Side-chain changes in a minibinder against an ArsR-type protein

The target was an HTH arsR-type domain-containing protein from Bacillota, or possibly one domain of it: MKEVHILNSLEEINIVSDPIRLKIIMTLGTSPKNAQDLSDAIGVSRSKIHYHLKILEQNKIIEVVDTELINGITQKYFLPVAKAFIPNSEIFNKNVEEKVFSFKISGKSYKSFEKELNDLIKKYSQNDDTQESFQVQIYKLS

The starting binder had 64 residues: NLQPISEDKRRQFIEFFARLRKALREDPGFYRVRALAKSLERQLRIYYGAEVLREILEEAEKRI

A model of the two together, with the target as the first chain:
Amino acid sequence: MKEVHILNSLEEINIVSDPIRLKIIMTLGTSPKNAQDLSDAIGVSRSKIHYHLKILEQNKIIEVVDTELINGITQKYFLPVAKAFIPNSEIFNKNVEEKVFSFKISGKSYKSFEKELNDLIKKYSQNDDTQESFQVQIYKLS
Amino acid sequence: NLQPISEDKRRQFIEFFARLRKALREDPGFYRVRALAKSLERQLRIYYGAEVLREILEEAEKRI
Repeated sequence: MKEVHILNSLEEINIVSDPIRLKIIMTLGTSPKNAQDLSDAIGVSRSKIHYHLKILEQNKIIEVVDTELINGITQKYFLPVAKAFIPNSEIFNKNVEEKVFSFKISGKSYKSFEKELNDLIKKYSQNDDTQESFQVQIYKLS
Repeated sequence: NLQPISEDKRRQFIEFFARLRKALREDPGFYRVRALAKSLERQLRIYYGAEVLREILEEAEKRI
């Protein structure tokens, strides 16, 4: 499961934020589930679950991570593709290139990294009288 | 420079926040929903301004 999946349109945000599809994503978490598991947990018919799973899979929000043959019928087990879903800045502004960094780091090394990053930001902010606004976000996904 | 927001986008963001905030009332610790909601808030503030964001969030709360 990757750290971040970028949503590139208002339609992709709509797909993820649908009330039933949100419940599916929340119920999956980090534990693979099939349509019956989701139907039981959410209290929505298996037919309706299949409909929403197809939409999520077609839009690459979830993926099949395992299969099991039960009584001659393949059962698909799903997980979300990422730990977080983040909208592309281009949705809010015209064609602005966005840089995304994903990394794994120990808690000990992260404290040093954060200090060095903050020092680096201060260094360049102090040396530039012309203002353009930039933002760095770090999501700890533990 | 703040951008004007179209009525269509404004309406869609109101709906997105209503959905996301309702989900967070049921599970406040669910990271994927919280991260998406916070990212949307931040981007709206940056590109459309704090007043537009406030109005959208107020309207979204009425729909929950």

The site included a helical stretch of the target from Leu10 to Met26, a segment from Lys83 to Val96, and residues near the C-terminus. The binder's first helix lay mainly against target Leu10 to Leu22, and its second ran past target Ala84, Pro87 and Phe92. All structures and outcomes here were computed, and none was measured. Each round modified the best design so far, called the reference.

Round 1 changed binder Phe16 to Thr, and predicted affinity was far lower than for the start. On the first helix, the ring had rested against target Leu10, Ile13 and Asn14. With threonine, the binder could not be placed reliably, perhaps because so small a side chain leaves that patch uncovered.

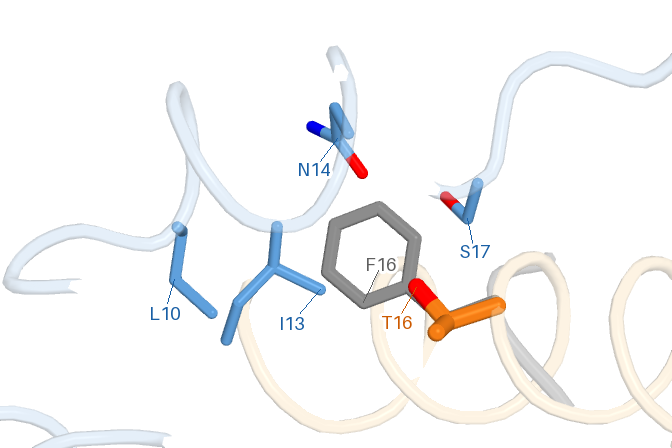
Binder Phe16 to Thr near target Leu10, Ile13, Asn14 and Ser17, with the old side chain gray, the new one orange and target residues blue. These views use one predicted model apiece and draw its polar contacts as dashes; the text counts only contacts that most of the models share.

With binder Glu15 to Lys in round 2, the modelled hold on the target tightened. The glutamate, also on the first helix, had no consistent partner, whereas lysine hydrogen-bonded to target Asn14. A long, flexible donor seemed to suit that amide. This variant became the reference.

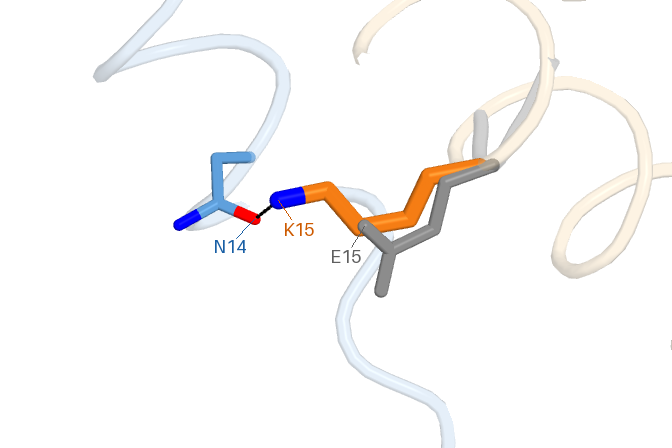
Binder Glu15 to Lys beside target Asn14.

Round 3 modified the binder through Lys15 to His, and expected affinity fell. Histidine only grazed target Asn14, and binder Arg19 also lost its hydrogen bond to that residue's backbone. The shorter, stiffer side chain probably could not match the reach of lysine, which stayed.

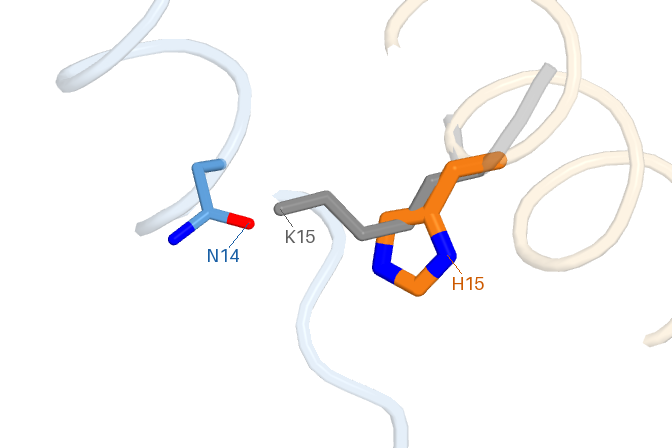
Binder Lys15 to His beside target Asn14.

Consider round 4, which paired binder Phe13 to Leu with Ile46 to Met. Relative to the reference, predicted affinity was lowered. On the first helix, Phe13 had bridged target Leu10 and Phe92, but leucine reached only Phe92. On the second, Met46 settled against target Gln135, which isoleucine had merely brushed.

Elsewhere, binder Tyr31 gained contact with target Ala84, but binder Gln3 left target Asn93, and binder Lys9 and Arg19 lost hydrogen bonds to the target backbone. Losing the bridging ring was a plausible cause, though neither change was tested alone. Both were dropped.

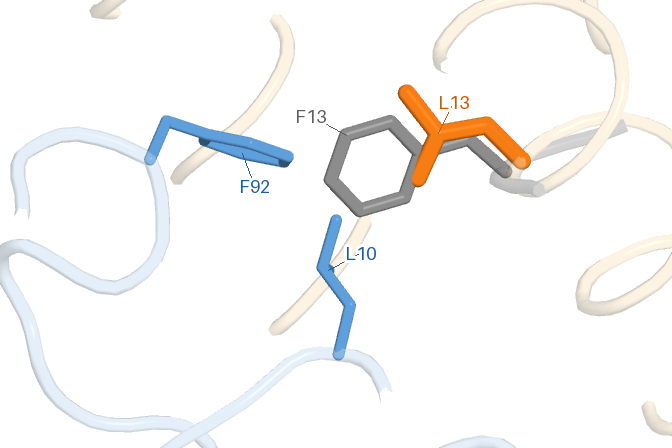
Binder Phe13 to Leu with target Leu10 and Phe92.

With binder Arg32 to Ala in round 5, the computed hold tightened. Early in the second helix, arginine had hydrogen-bonded to the backbone of target Gly29, Ala82 and Lys83 and lain against Pro80, Lys83 and Phe85. Alanine only skimmed target Lys83 and Ala84, so the contacts did not explain the gain. Possibly, confining a flexible, positive side chain beside a lysine cost more than its bonds repaid. Ala32 joined Lys15 in the reference.

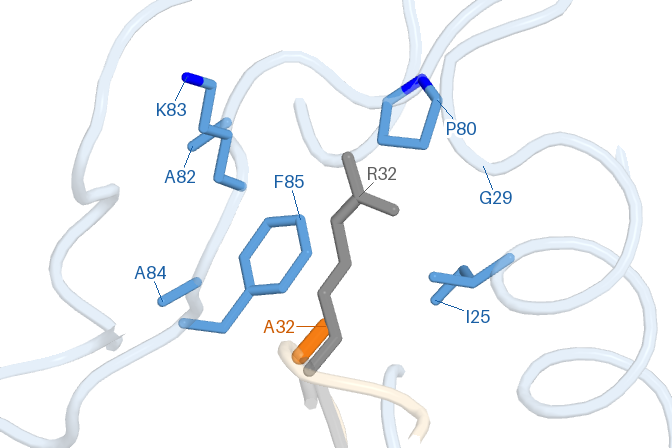
Binder Arg32 to Ala among target residues including Gly29, Pro80, Ala82, Lys83 and Phe85.

Round 6 brought binder Arg19 to Val and Ile46 to Gln, and predicted affinity fell sharply. From the first helix, Arg19 had hydrogen-bonded to target Asn14 and Ser17 while lying along Ser17, Asp18 and Pro19. Valine still touched Ser17 and Pro19, but its side chain cannot form hydrogen bonds. Binder Lys9 and Lys15 lost their bonds too, and binder Phe16 traded target Leu10 for Ser17.

Gains elsewhere, including hydrogen bonds from binder Gln46 to target Gln135 and Gln137, did not compensate. The disrupted network around target Asn14 was the likelier culprit, and neither change was kept.

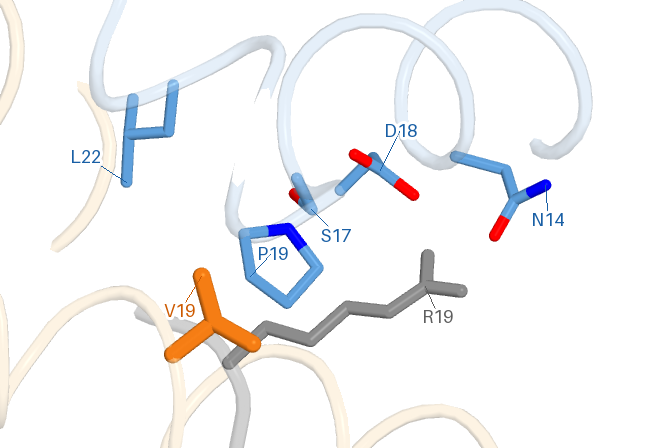
Binder Arg19 to Val with target Asn14, Ser17, Asp18, Pro19 and Leu22.

Take binder Phe16 to Glu, in round 7. Expected affinity was greatly lowered. Glutamate stayed against target Ile13 and Asn14 and added hydrogen bonds to Asn14 and Ser17, but lost Leu10. Those bonds probably could not pay for stripping water from a charge in a partly hydrophobic patch. Phe16 remained.

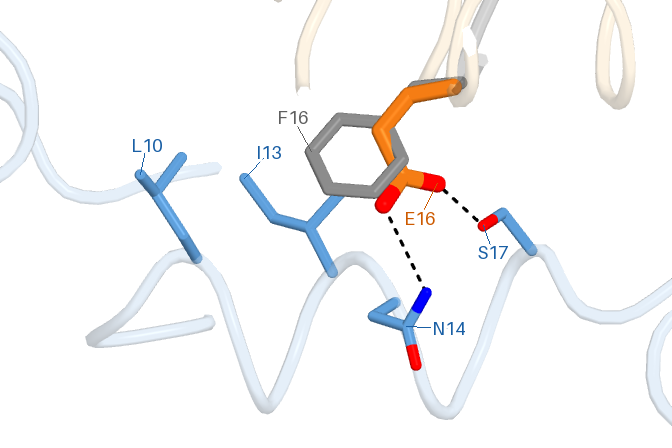
Binder Phe16 to Glu with target Leu10, Ile13, Asn14 and Ser17.

With binder Tyr31 to Phe and Tyr47 to Phe in round 8, the modelled hold was essentially unchanged. These residues sat at opposite ends of the second helix. Tyr31 had touched target Lys83, Ala84, Leu141 and Ser142 and hydrogen-bonded to the Leu141 backbone, while Phe31 kept only the packing against Leu141. Binder Phe47 retained target Phe92, Asn93 and Val96 and added Ser89. Neither hydroxyl seemed essential, unless opposing effects cancelled. The reference kept both tyrosines.

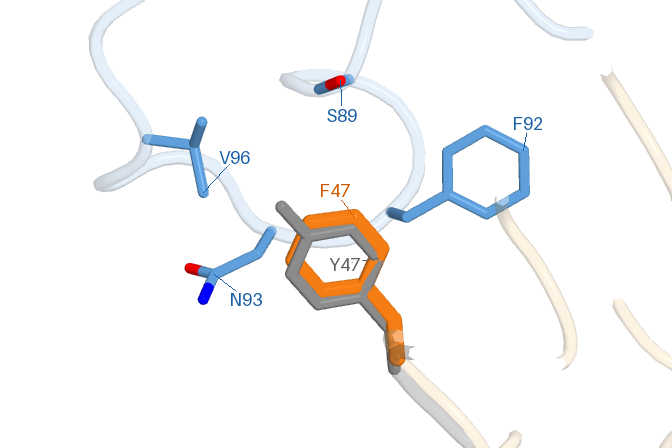
Binder Tyr47 to Phe with target Ser89, Phe92, Asn93 and Val96.

Round 9 altered the binder through Asp27 to Asn and Leu44 to Ile, and its predicted affinity rose. Binder residue 27, in the loop between the helices, lay against target Met26 before and after, and residue 44 on the second helix likewise stayed against target Phe92. The contacts therefore offered no explanation. A neutral amide may suit methionine better than a charge does, or isoleucine may fit the ring better, but neither change could be credited alone. Both entered the reference.

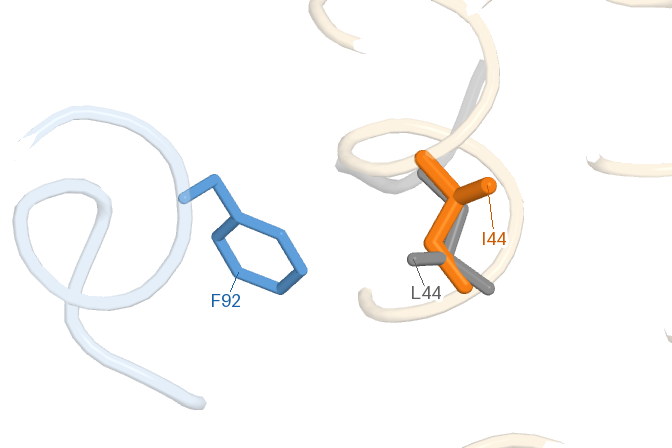
Binder Leu44 to Ile beside target Phe92.

Consider binder Tyr31 to Arg with Tyr47 to Phe, in round 10. Computed affinity was about level with the new reference. Arg31 preserved the packing and backbone hydrogen bond at target Leu141, but placed its positive charge close to target Lys83. Binder Phe47 added target Val96 to its contacts with Phe92 and Asn93. Position 31 appeared tolerant even of like charges nearby. Neither change was adopted.

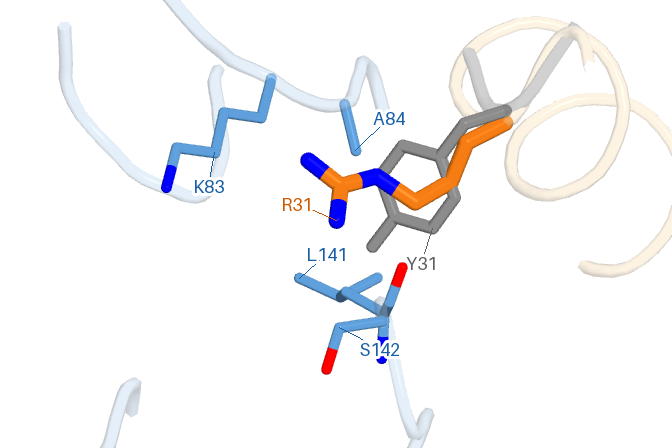
Binder Tyr31 to Arg with target Lys83, Ala84, Leu141 and Ser142.

With binder Lys9 to Arg and Ala32 to Asp in round 11, the predicted hold loosened. On the first helix, Arg9 kept the hydrogen bond to the backbone of target Ile91 and added contact with Leu10. Binder Asp32 brushed target Ile25, Met26, Lys83 and Ala84, where alanine had brushed only Lys83, and neighbouring binder Tyr31 lost its packing against target Leu141 and Ser142. A carboxylate without a firm partner may have unsettled that corner, though Arg9 could not be cleared. The reference stood.

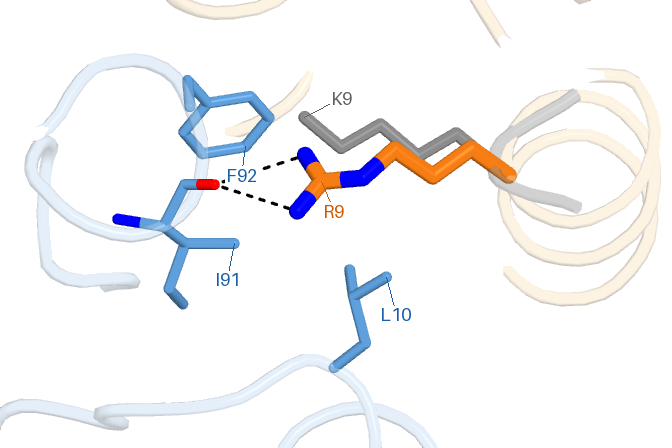
Binder Lys9 to Arg with target Leu10, Ile91 and Phe92.

Round 12 introduced binder Asn27 to Asp and Leu36 to Gln, and expected affinity fell steeply. Asn27 had touched target Met26, and Leu36 on the second helix had covered target Pro87, but the variant gave no trustworthy bound arrangement. Earlier designs had docked with Asp27, so suspicion fell mainly on putting a polar amide against the nonpolar proline ring. Both changes were discarded.

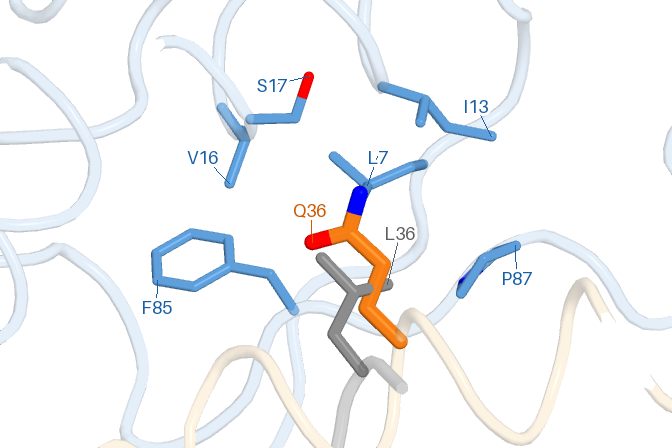
Binder Leu36 to Gln with target Leu7, Ile13, Val16, Ser17, Phe85 and Pro87.

Take binder Tyr31 to Ile, in round 13. Predicted affinity was neither clearly raised nor lowered. Isoleucine made no lasting contact, giving up target Lys83, Ala84, Leu141 and Ser142 along with the backbone hydrogen bond. This lone change suggested that the tyrosine contributed little despite its many neighbours. The reference stayed as it was.

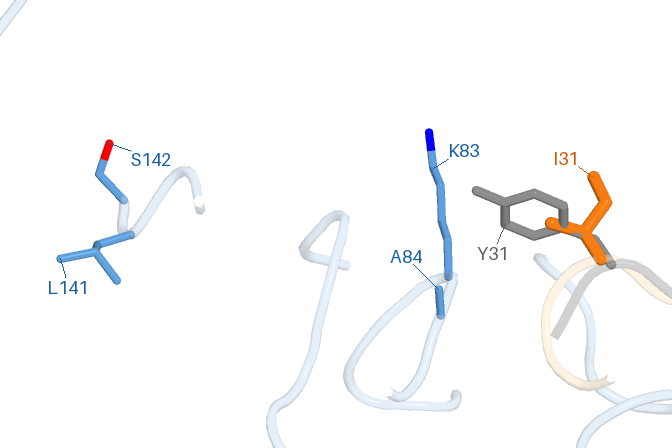
Binder Tyr31 to Ile with target Lys83, Ala84, Leu141 and Ser142.

With binder Leu40 to Phe in round 14, the modelled hold loosened greatly. From the middle of the second helix, leucine had contacted target Pro87 and Phe92. Phenylalanine kept both and reached Ile13, but binder Leu36 lost target Pro87, and binder Arg19 lost its hydrogen bonds to target Ser17 and the Asn14 backbone. The larger ring probably wedged the surrounding interface out of position. Leu40 was retained.

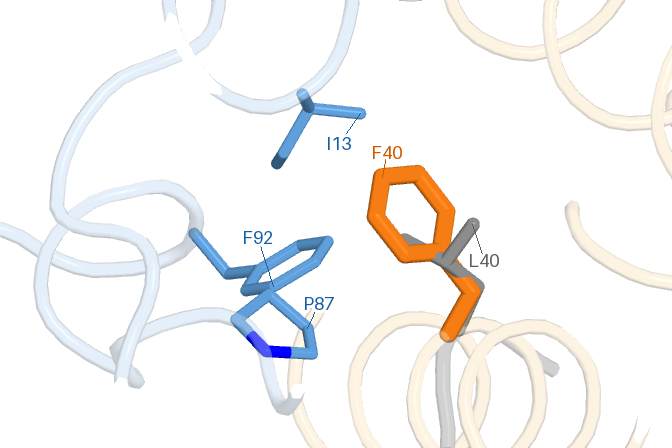
Binder Leu40 to Phe with target Ile13, Pro87 and Phe92.

Round 15 modified the binder through Ser39 to Trp, and computed affinity dropped far below the reference. The serine, on the second helix, had fitted against target Ile86 and Pro87. No dependable complex emerged with tryptophan, most likely because there was too little room for an indole ring. Serine stayed.

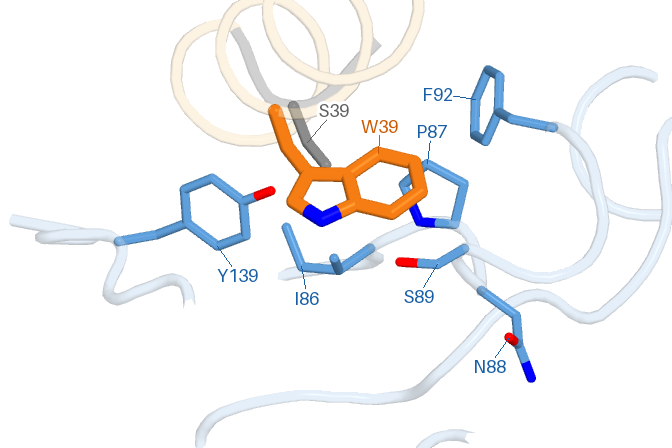
Binder Ser39 to Trp, overlaid on the earlier design's pose, with target Ile86, Pro87, Asn88, Ser89, Phe92 and Tyr139.

Consider binder Gln3 to Leu, in round 16. Expected affinity remained about the same. Either side chain lay against target Asn93 from the binder's N-terminal loop, suggesting that the amide was not needed. Binder Gln43 gained a hydrogen bond to the backbone of target Pro87, while binder Ser39 lost contact with that proline. The change was not carried forward.

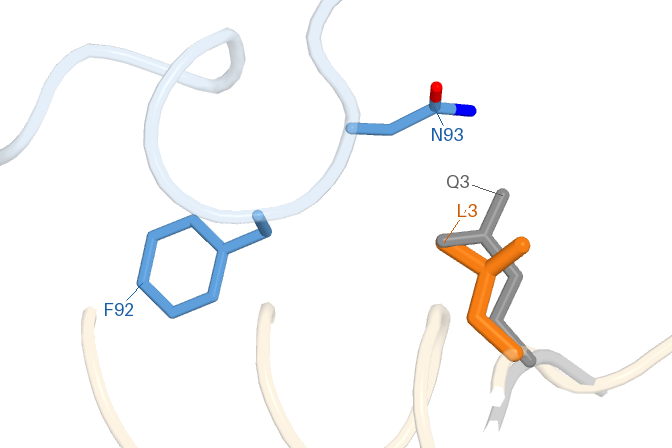
Binder Gln3 to Leu with target Phe92 and Asn93.

With binder Phe16 to Thr and Tyr47 to Phe in round 17, the predicted hold loosened. Threonine lost target Leu10 and only grazed Ile13, Asn14 and Ser17. Binder Lys15 and Arg19 lost their hydrogen bonds to target Asn14, although binder Gln12 gained one, and Phe47 picked up target Ser89 and Val96. Since Thr16 had fared badly alone and Phe47 had appeared in neutral pairs, the missing ring at 16 was the probable cause. Neither change was kept.

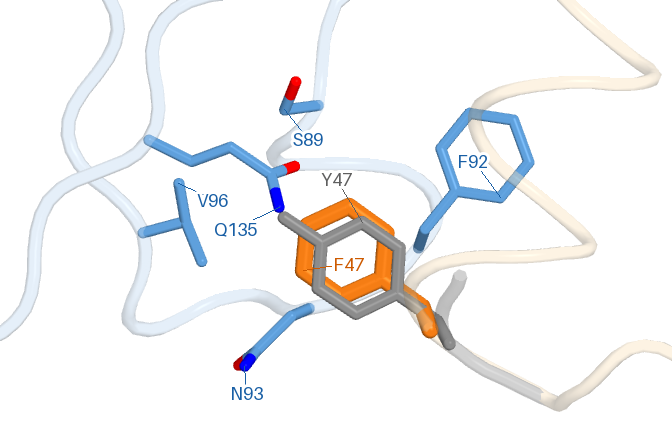
Binder Tyr47 to Phe with target Ser89, Phe92, Asn93, Val96 and Gln135.

Round 18 changed binder Ile46 to Leu, and modelled affinity held roughly steady. Both isomers only skimmed target Gln135 and Gln137, so their branching probably mattered little. Again binder Gln43 gained a backbone hydrogen bond at target Pro87 as binder Ser39 lost contact there. The reference kept Ile46.

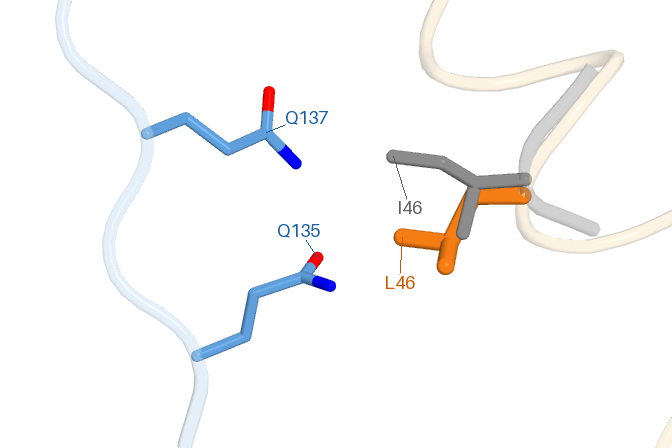
Binder Ile46 to Leu with target Gln135 and Gln137.

The best design overall was the reference from round 9, carrying Glu15 to Lys, Asp27 to Asn, Arg32 to Ala and Leu44 to Ile. It was predicted to bind far better than the start, with a confidently modelled interface.

Its sequence was: NLQPISEDKRRQFIKFFARLRKALRENPGFYAVRALAKSLERQIRIYYGAEVLREILEEAEKRI

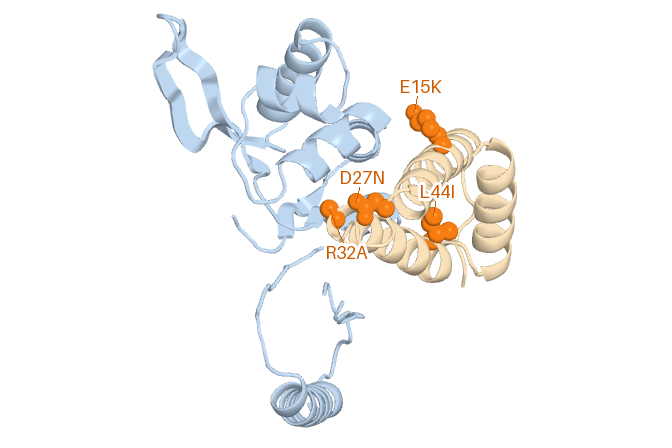
The whole final complex, with the target pale blue, the binder pale orange and side chains that differ from the start as orange spheres.

For this target, the predictions favored hydrophobic packing with hydrogen-bond donors alongside it. On the binder's first helix, that meant Phe16 against target Leu10 and Ile13, and Lys15 reaching target Asn14. Paired changes also pointed, less firmly, to binder Arg19 bonding to target Asn14 and Ser17, and binder Phe13 spanning target Leu10 and Phe92.

On the binder's second helix, they favored a small residue at 39 and leucine at 40, and probably at 36, over the target surface around Pro87 and Phe92. Alanine was preferred to arginine at binder position 32, and Asn27 with Ile44 was favored as a pair. Binder positions 3, 31 and 47 appeared to tolerate the alternatives tried, and 46 accepted leucine.

The predictions argued against a small polar or acidic residue at binder position 16, histidine at 15, aromatic bulk at 39 or 40, and probably a polar residue at 36. Added contacts alone were a poor guide to predicted affinity, especially when they came at the expense of the hydrogen bonds around target Asn14.